The target is a ParE-like toxin domain-containing protein from Enterobacterales, and the sequence used here may represent just one domain of it.

Target sequence: MKPVILMPGLQVPRSAPPSCQKKAKEQVRRFRRGERNYKHLHVKGKHAPGRAWMKIDIGTSWRLLSRNSGDDWELLTHERYNNELWK

The binder is a helical minibinder of 94 residues, with this starting sequence: MSEVERELREVRSPEARRVLRRFADAGERYLDDPSERNRDRLSDAMKRLYRRSKRERNGLWYLLLVFDPGAMDDAEGRRQLRRIARAARRVLNQ

In silico complex, binder last:
């Protein structure tokens, strides 16, 4: 299933509940305003200048993931997020 | 009994218990000495745990839900790792 571009630099799956999509948009906006609402991910091979992996939690079951220092974000289920981190 | 300990009691197979022990060992080492090497070892233990969690329904998935690499970078994350590692060790000693 193809993801939807919810706003520039934010992809979400079509299956994401509207409330999660709304929260994801707000979190990306907060990030872009300079708020520190994210954490760096320090996984072997996943941290370098300009390619920092970052996450923002959306409740317990959803995560925003960026692989490029917050330039682009993807909303993922926690399961798919773990697959991306640990594959 | 904590929620973490309760969930980890569902980790029963020898294979799943071995990866849980690997995580507990790596977590304890990282908490004692937060070097890059010990961070890498903990990350490797988490990867093994993730792979096992896909093969069995058990409490390993709960650990992945409540703990991830971002939690290692601040005091709150280290407190959480300590709590989880202690729970894992208690379950393994039974």

The site on the target combines a loop running from Lys39 to Lys44, neighbouring strands bearing Lys55 and Arg63, and a helical stretch from His78 to Trp86. All structures and binding effects described here come from computation, not experiment. Each round mutates the best design so far, called the template, and is judged against it.

In the starting binder, Asp44 to Asn together with Tyr50 to Met is predicted to reduce binding. Both lie in the binder's third helix, where Asp44 forms a salt bridge with target Lys44, and Tyr50 rests against target Asn82, Asn83 and Trp86, hydrogen bonding to Asn83. The variant has no reliable docked structure, so either the lost charge or the lost ring could be responsible. The template stays.

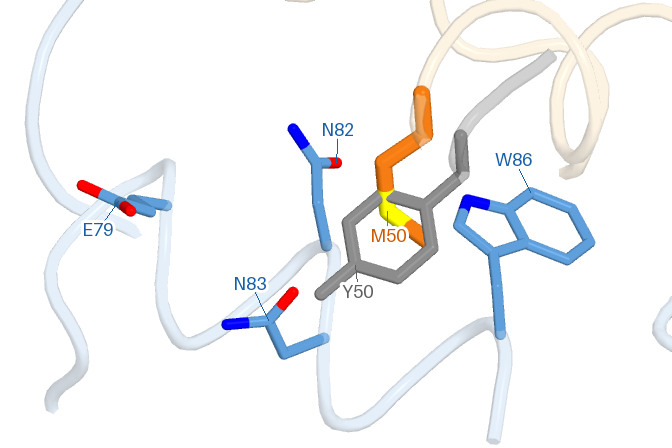
Tyr50 to Met near target Asn82, Asn83 and Trp86, with the old side chain in gray, the new in orange and target residues in blue. In every panel, a dashed line is a polar contact in that particular model; some don't hold up in repeat predictions, and the text doesn't count them.

The model estimates that Asp68 to Gly diminishes binding. This binder loop residue normally lies against target Lys55 and pairs with its charge. Glycine removes the carboxylate and loosens the backbone, either of which may explain why the complex can no longer be placed with confidence. Asp68 is retained.

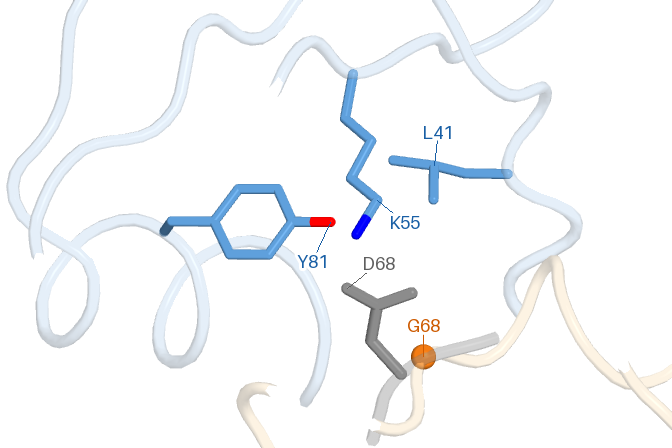
Asp68 to Gly near target Leu41, Lys55 and Tyr81.

After Gly77 to Asp, predicted binding improves. The glycine, in the binder's fifth helix, has no lasting contact with the target, whereas aspartate forms a salt bridge with target Lys39. Nearby, binder Asp73 shifts its packing from target His42 to His40, and binder Arg39 settles against His42. Offering an acid to the lysine is the likely source of the gain, and this variant becomes the template.

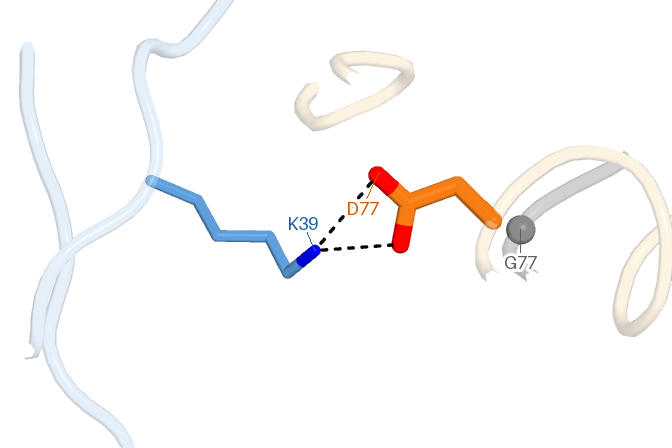
Gly77 to Asp beside target Lys39.

According to the model, Leu64 to Asp with Asp74 to Phe greatly weakens the interface. Leu64, in the binder's fourth helix, has a backbone hydrogen bond to target His78, and the loop residue Asp74 pairs with target Lys39. No credible complex emerges. A charge replacing a hydrophobic side chain and a ring replacing an acid are both plausible costs, and the pair is discarded.

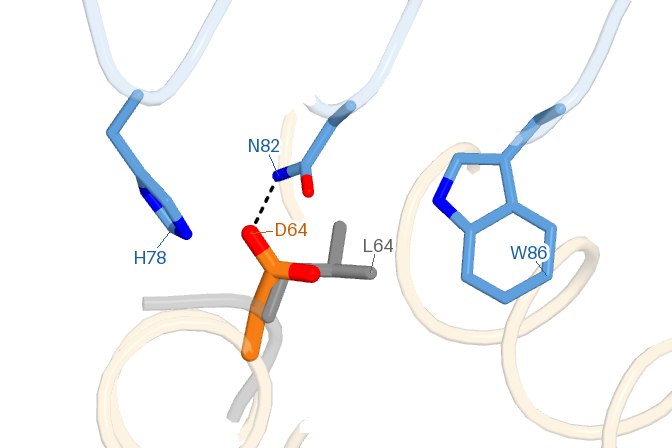
Leu64 to Asp near target His78, Asn82 and Trp86.

Ala71 to Gly combined with Asp73 to Ser appears, in the calculation, to compromise binding. In the template, both binder loop residues lean on target Lys39, and Asp73 also hydrogen bonds to target His42 and the backbone of His40. The smaller replacements only graze Lys39, and binder Asp74 loses its salt bridge to it. The shortened side chains seem unable to hold the two loops together, and neither is kept.

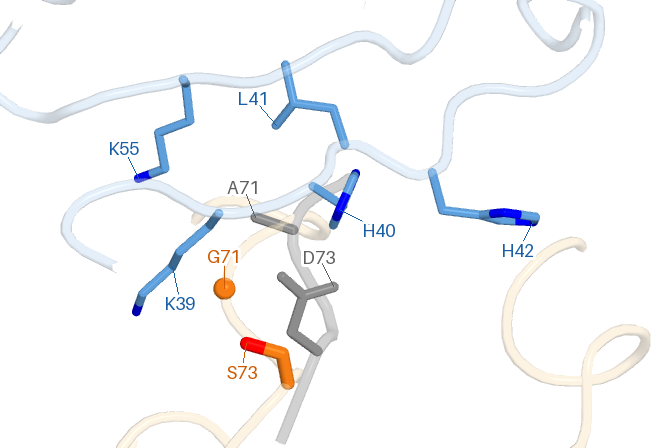
Ala71 to Gly and Asp73 to Ser near target Lys39, His40 and His42.

In this binder, Leu64 to Pro is expected to reduce binding. The leucine's backbone hydrogen bond to target His78 depends on local helical geometry, which proline tends to distort. That may be why the variant finds no dependable binding mode. Leu64 remains.

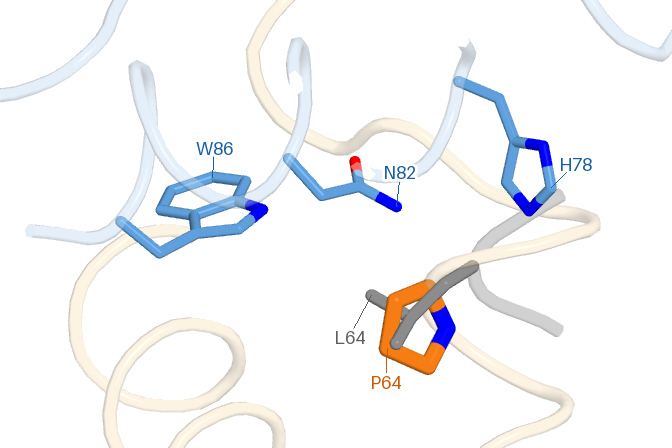
Leu64 to Pro near target His78, Asn82 and Trp86.

The model estimates that Tyr50 to Thr diminishes binding. Tyrosine spreads across target Asn82, Asn83 and Trp86, while the threonine variant cannot be docked convincingly. A short, polar side chain probably supplies too little nonpolar surface for this patch, and the template is unchanged.

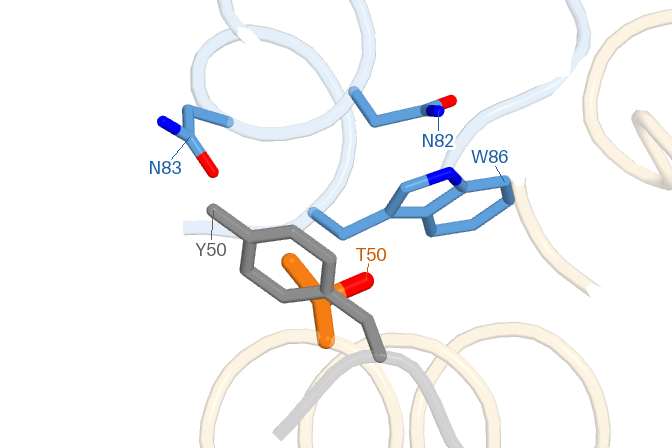
Tyr50 to Thr facing target Asn82, Asn83 and Trp86.

After Leu65 to Lys, predicted binding falls. The leucine, in the binder's fourth helix, packs against target Thr60 and His78 and makes a backbone hydrogen bond to target Arg63. Lysine keeps only the His78 contact, and the bridge from binder Asp74 to target Lys39 also lapses. A positive charge may be unwelcome so near the arginine, and leucine stays.

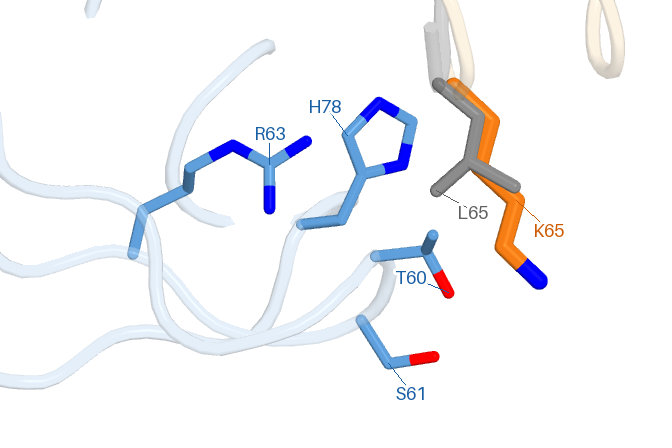
Leu65 to Lys near target Thr60, Arg63 and His78.

According to the model, Tyr50 to Ile leaves the interface about as strong as before. Isoleucine still packs against target Asn82 and Trp86 but lets go of Asn83, which now hydrogen bonds to binder Lys54. Binder Ser43 gains contact with Trp86, while the Asp74 salt bridge is lost. Set beside threonine, this suggests that nonpolar bulk matters more here than a hydroxyl group. With no clear gain, the template keeps tyrosine.

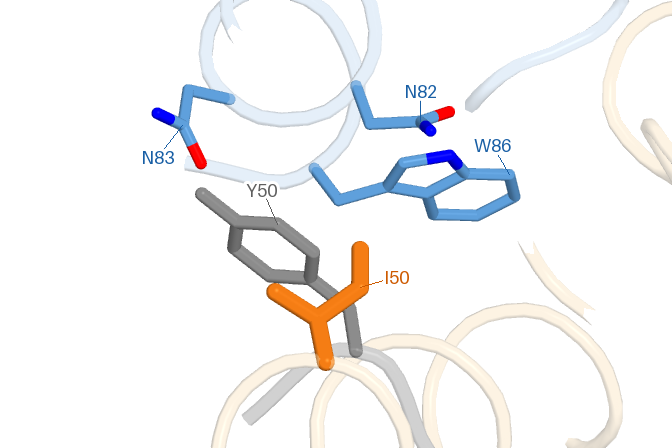
Tyr50 to Ile facing target Asn82, Asn83 and Trp86.

Ser43 to Gln appears, in the calculation, to boost binding. From the binder's third helix, serine only brushes target Lys44 and Trp86. The longer glutamine packs against Trp86 and hydrogen bonds to the backbone of target His42. This extra reach seems to outweigh the loss of binder Asp73's packing on target His40 and of binder Asp74's salt bridge. Gln43 joins the template.

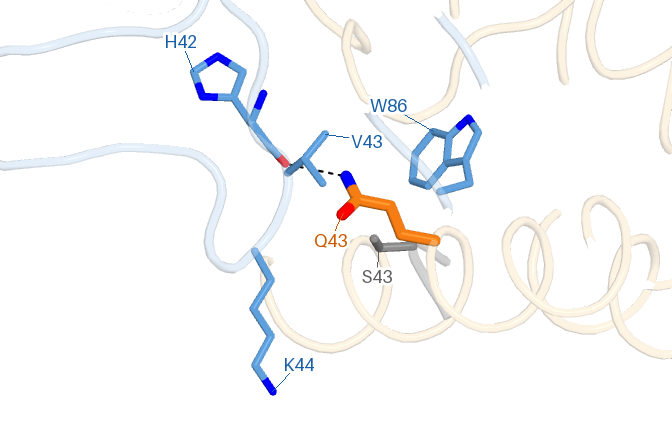
Ser43 to Gln near target His42, Lys44 and Trp86.

In this binder, Gly70 to Arg together with Asp73 to Asn is predicted to boost binding. Arginine preserves the loop's backbone hydrogen bond with target His42, adds packing against target Val43, Leu85 and Trp86, and hydrogen bonds to target Asn82. Asparagine keeps the bond to the backbone of target His40 and now packs against that residue and Lys39.

Elsewhere, binder Leu64 moves from Asn82 to Trp86 and the Asp74 salt bridge returns, while binder Gln43 and Tyr50 give up some packing. Both new side chains appear to fit more closely, though the round cannot divide the credit. Both are carried forward.

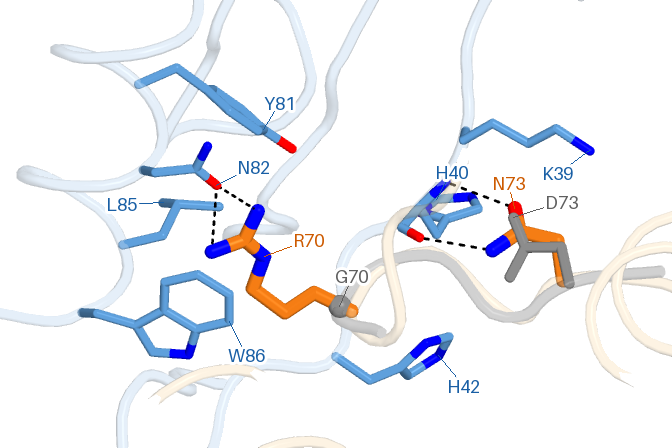
Gly70 to Arg and Asp73 to Asn near target Lys39, His40, His42, Asn82, Leu85 and Trp86.

The model estimates that Gln43 to Phe with Tyr50 to Gln diminishes binding. Phe43 packs against target His42 and Trp86 but cannot make glutamine's hydrogen bond to the His42 backbone. Gln50 keeps tyrosine's partners, target Asn82, Asn83 and Trp86, with less nonpolar surface. Binder Arg70 also loses its bond to Asn82, and binder Leu64 leaves Trp86. These losses may outweigh the new packing, and the pair is dropped.

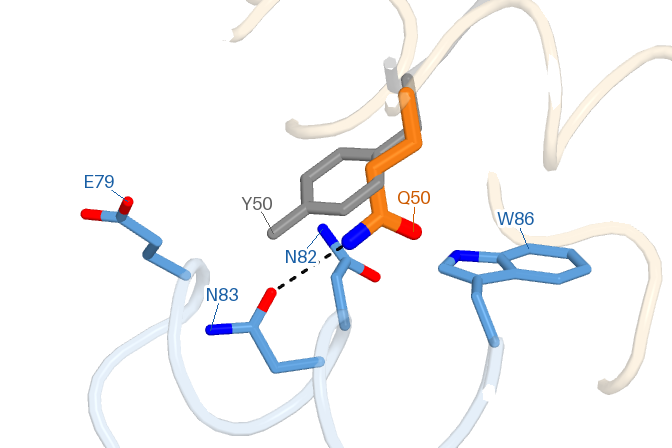
Tyr50 to Gln facing target Glu79, Asn82, Asn83 and Trp86.

After Arg70 to Ala and Asn73 to Asp, predicted binding declines. Alanine keeps the backbone bond with target His42 and touches target Leu41 and Trp86, but loses Val43, Leu85 and Asn82. Aspartate holds the backbone of target His40 without asparagine's packing, and the Asp74 salt bridge disappears. This largely undoes the template's loop contacts, so Arg70 and Asn73 stay.

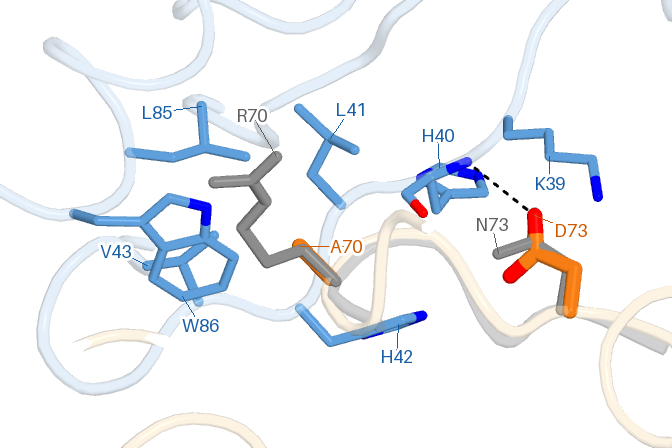
Arg70 to Ala and Asn73 to Asp near target Lys39, His40, Leu41, His42, Leu85 and Trp86.

According to the model, Asn73 to Ser weakens the interface. Serine makes only glancing contact with target Lys39, giving up both the packing and the hydrogen bond at target His40. Made alone, the mutation shows that this binder position matters, probably because serine is too short to reach the target backbone. Asparagine is retained.

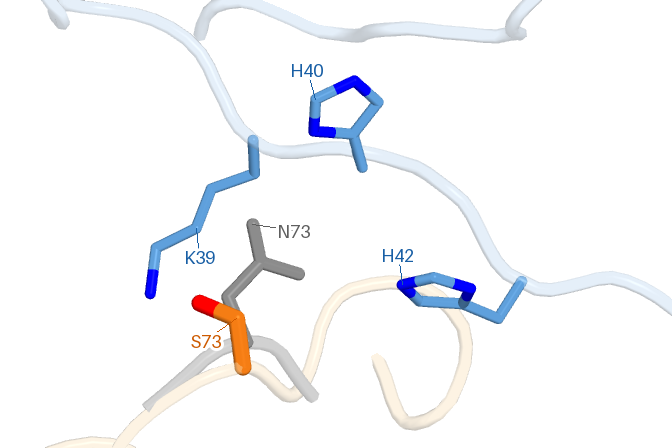
Asn73 to Ser near target Lys39, His40 and His42.

Asp40 to Gln combined with Asn73 to Tyr appears, in the calculation, to compromise binding. Binder Asp40, in the third helix, scarcely meets target Lys44, and glutamine has no steady partner. Tyrosine keeps the bond to the backbone of target His40 and engages His42, but leaves Lys39. Binder Gln43 loses its hydrogen bond and Asp74 its salt bridge, so the large ring may unsettle its neighbours. Neither mutation is adopted.

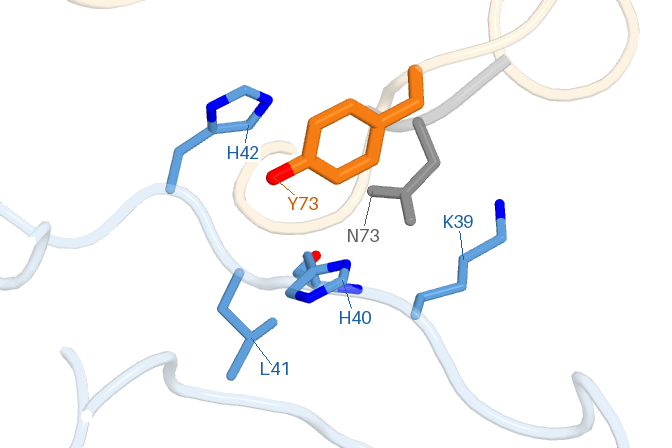
Asn73 to Tyr near target Lys39, His40 and His42.

In this binder, Tyr50 to Phe together with Met72 to Ile is expected to boost binding. Phenylalanine gives up the hydrogen bond to target Asn83 but extends its packing from Asn82 and Trp86 to include Glu79 and Asn83. At binder loop position 72, either residue only skims target His42. The contacts point to the better-seated ring, although an effect of isoleucine on the loop cannot be excluded. Both enter the template.

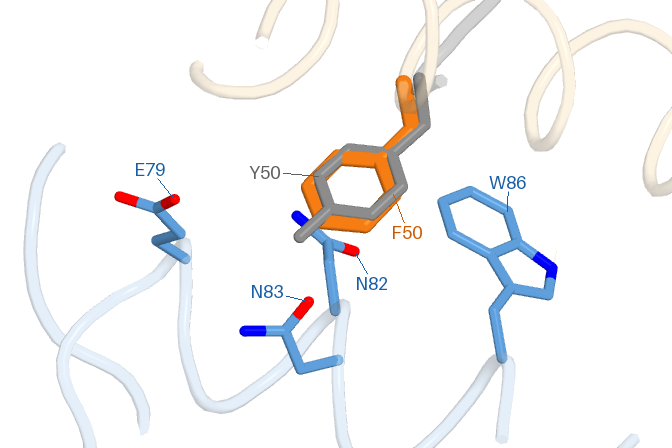
Tyr50 to Phe facing target Glu79, Asn82, Asn83 and Trp86.

The model estimates that Phe50 to Ile with Leu65 to Glu sharply diminishes binding. The mutations remove the ring covering the target helix and the leucine lying against target His78, and no trustworthy complex results. Since isoleucine was tolerated at position 50 earlier, suspicion falls on the glutamate, though the template has changed since then. The pair is rejected.

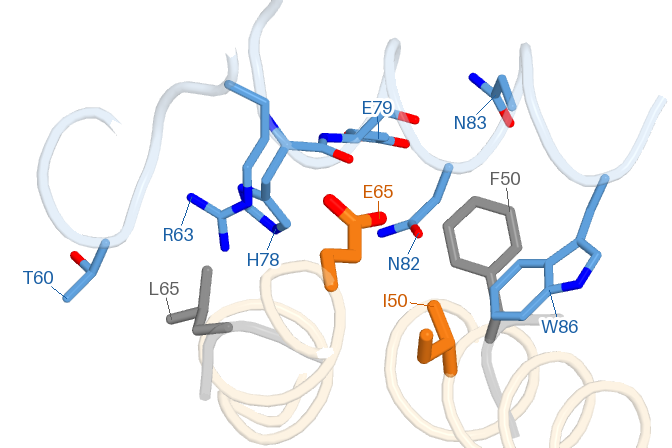
Leu65 to Glu and Phe50 to Ile, laid onto the template's pose, near target Thr60, Arg63, His78, Glu79 and Trp86.

After Tyr62 to Phe and Asn73 to Asp, predicted binding drops. Position 62, in the binder's fourth helix, has no persistent target contact with either ring. Aspartate keeps its hold on target Lys39 and the His40 backbone, trading packing against His40 for a hydrogen bond to target His42. So modest an exchange does not clearly explain the result. The template stands.

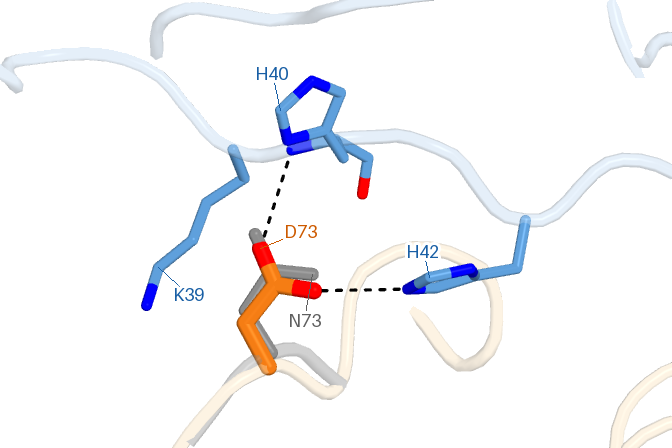
Asn73 to Asp near target Lys39, His40 and His42.

According to the model, Leu65 to Ala with Asn73 to Leu severely weakens the interface. Alanine retains the backbone bond to target Arg63 but no longer reaches His78. Leucine, lacking an amide, loses asparagine's hold on target Lys39 and His40, and binder Leu64 slips off target Trp86. Binder Ile72 picks up contacts with His40, apparently too little to offset damage at both places, and the variant is set aside.

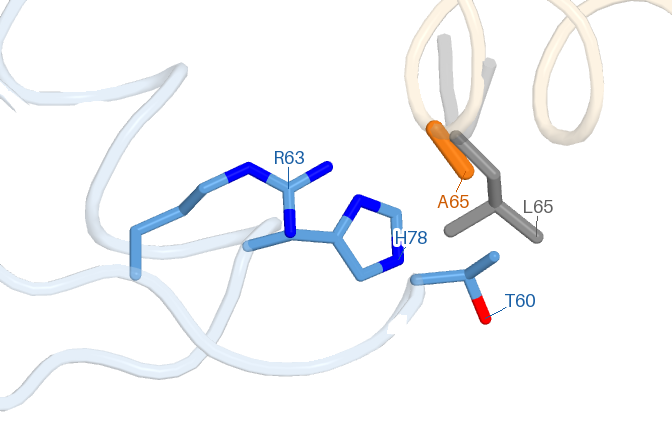
Leu65 to Ala near target Thr60, Arg63 and His78.

The best design is therefore the template carrying Ser43 to Gln, Tyr50 to Phe, Gly70 to Arg, Met72 to Ile, Asp73 to Asn and Gly77 to Asp. It is predicted to bind far better than the starting binder, with a confidently modelled interface.

Final sequence: MSEVERELREVRSPEARRVLRRFADAGERYLDDPSERNRDRLQDAMKRLFRRSKRERNGLWYLLLVFDPRAINDAEDRRQLRRIARAARRVLNQ

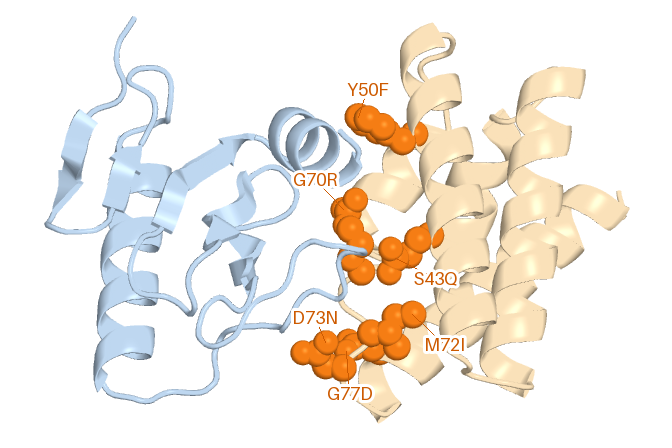
The final complex, with the target in pale blue, the binder in pale orange and side chains that differ from the start as orange spheres.

Against the target's helical stretch, the predictions favor nonpolar cover. Binder Met46, Lys47, Phe50, Leu64 and Arg70 gather around target Trp86, while binder Trp61 and Leu65 lie against target His78. Position 50 does best with phenylalanine, in a design that also carries Ile72, and tolerates isoleucine in place of tyrosine. Leucine is preferred at positions 64 and 65. At the polar edge, binder Lys54 and Arg57 meet target Asn83 and Glu79.

Toward the target's lysines, the predictions favor acids: binder Asp68 for Lys55, and binder Asp77, supported by Asp74, for Lys39. Along the target loop, they favor polar side chains with the reach to bond to its backbone, namely Gln43 for target His42 and Asn73 for target His40. A long arginine at binder position 70 links that loop to the target helix.

The clearest things to avoid are threonine at binder position 50, proline at 64, lysine at 65, glycine at 68 and serine at 73. Acids at 64 or 65, and tyrosine or leucine at 73, also fare poorly in the predictions, although each was tried only alongside another mutation.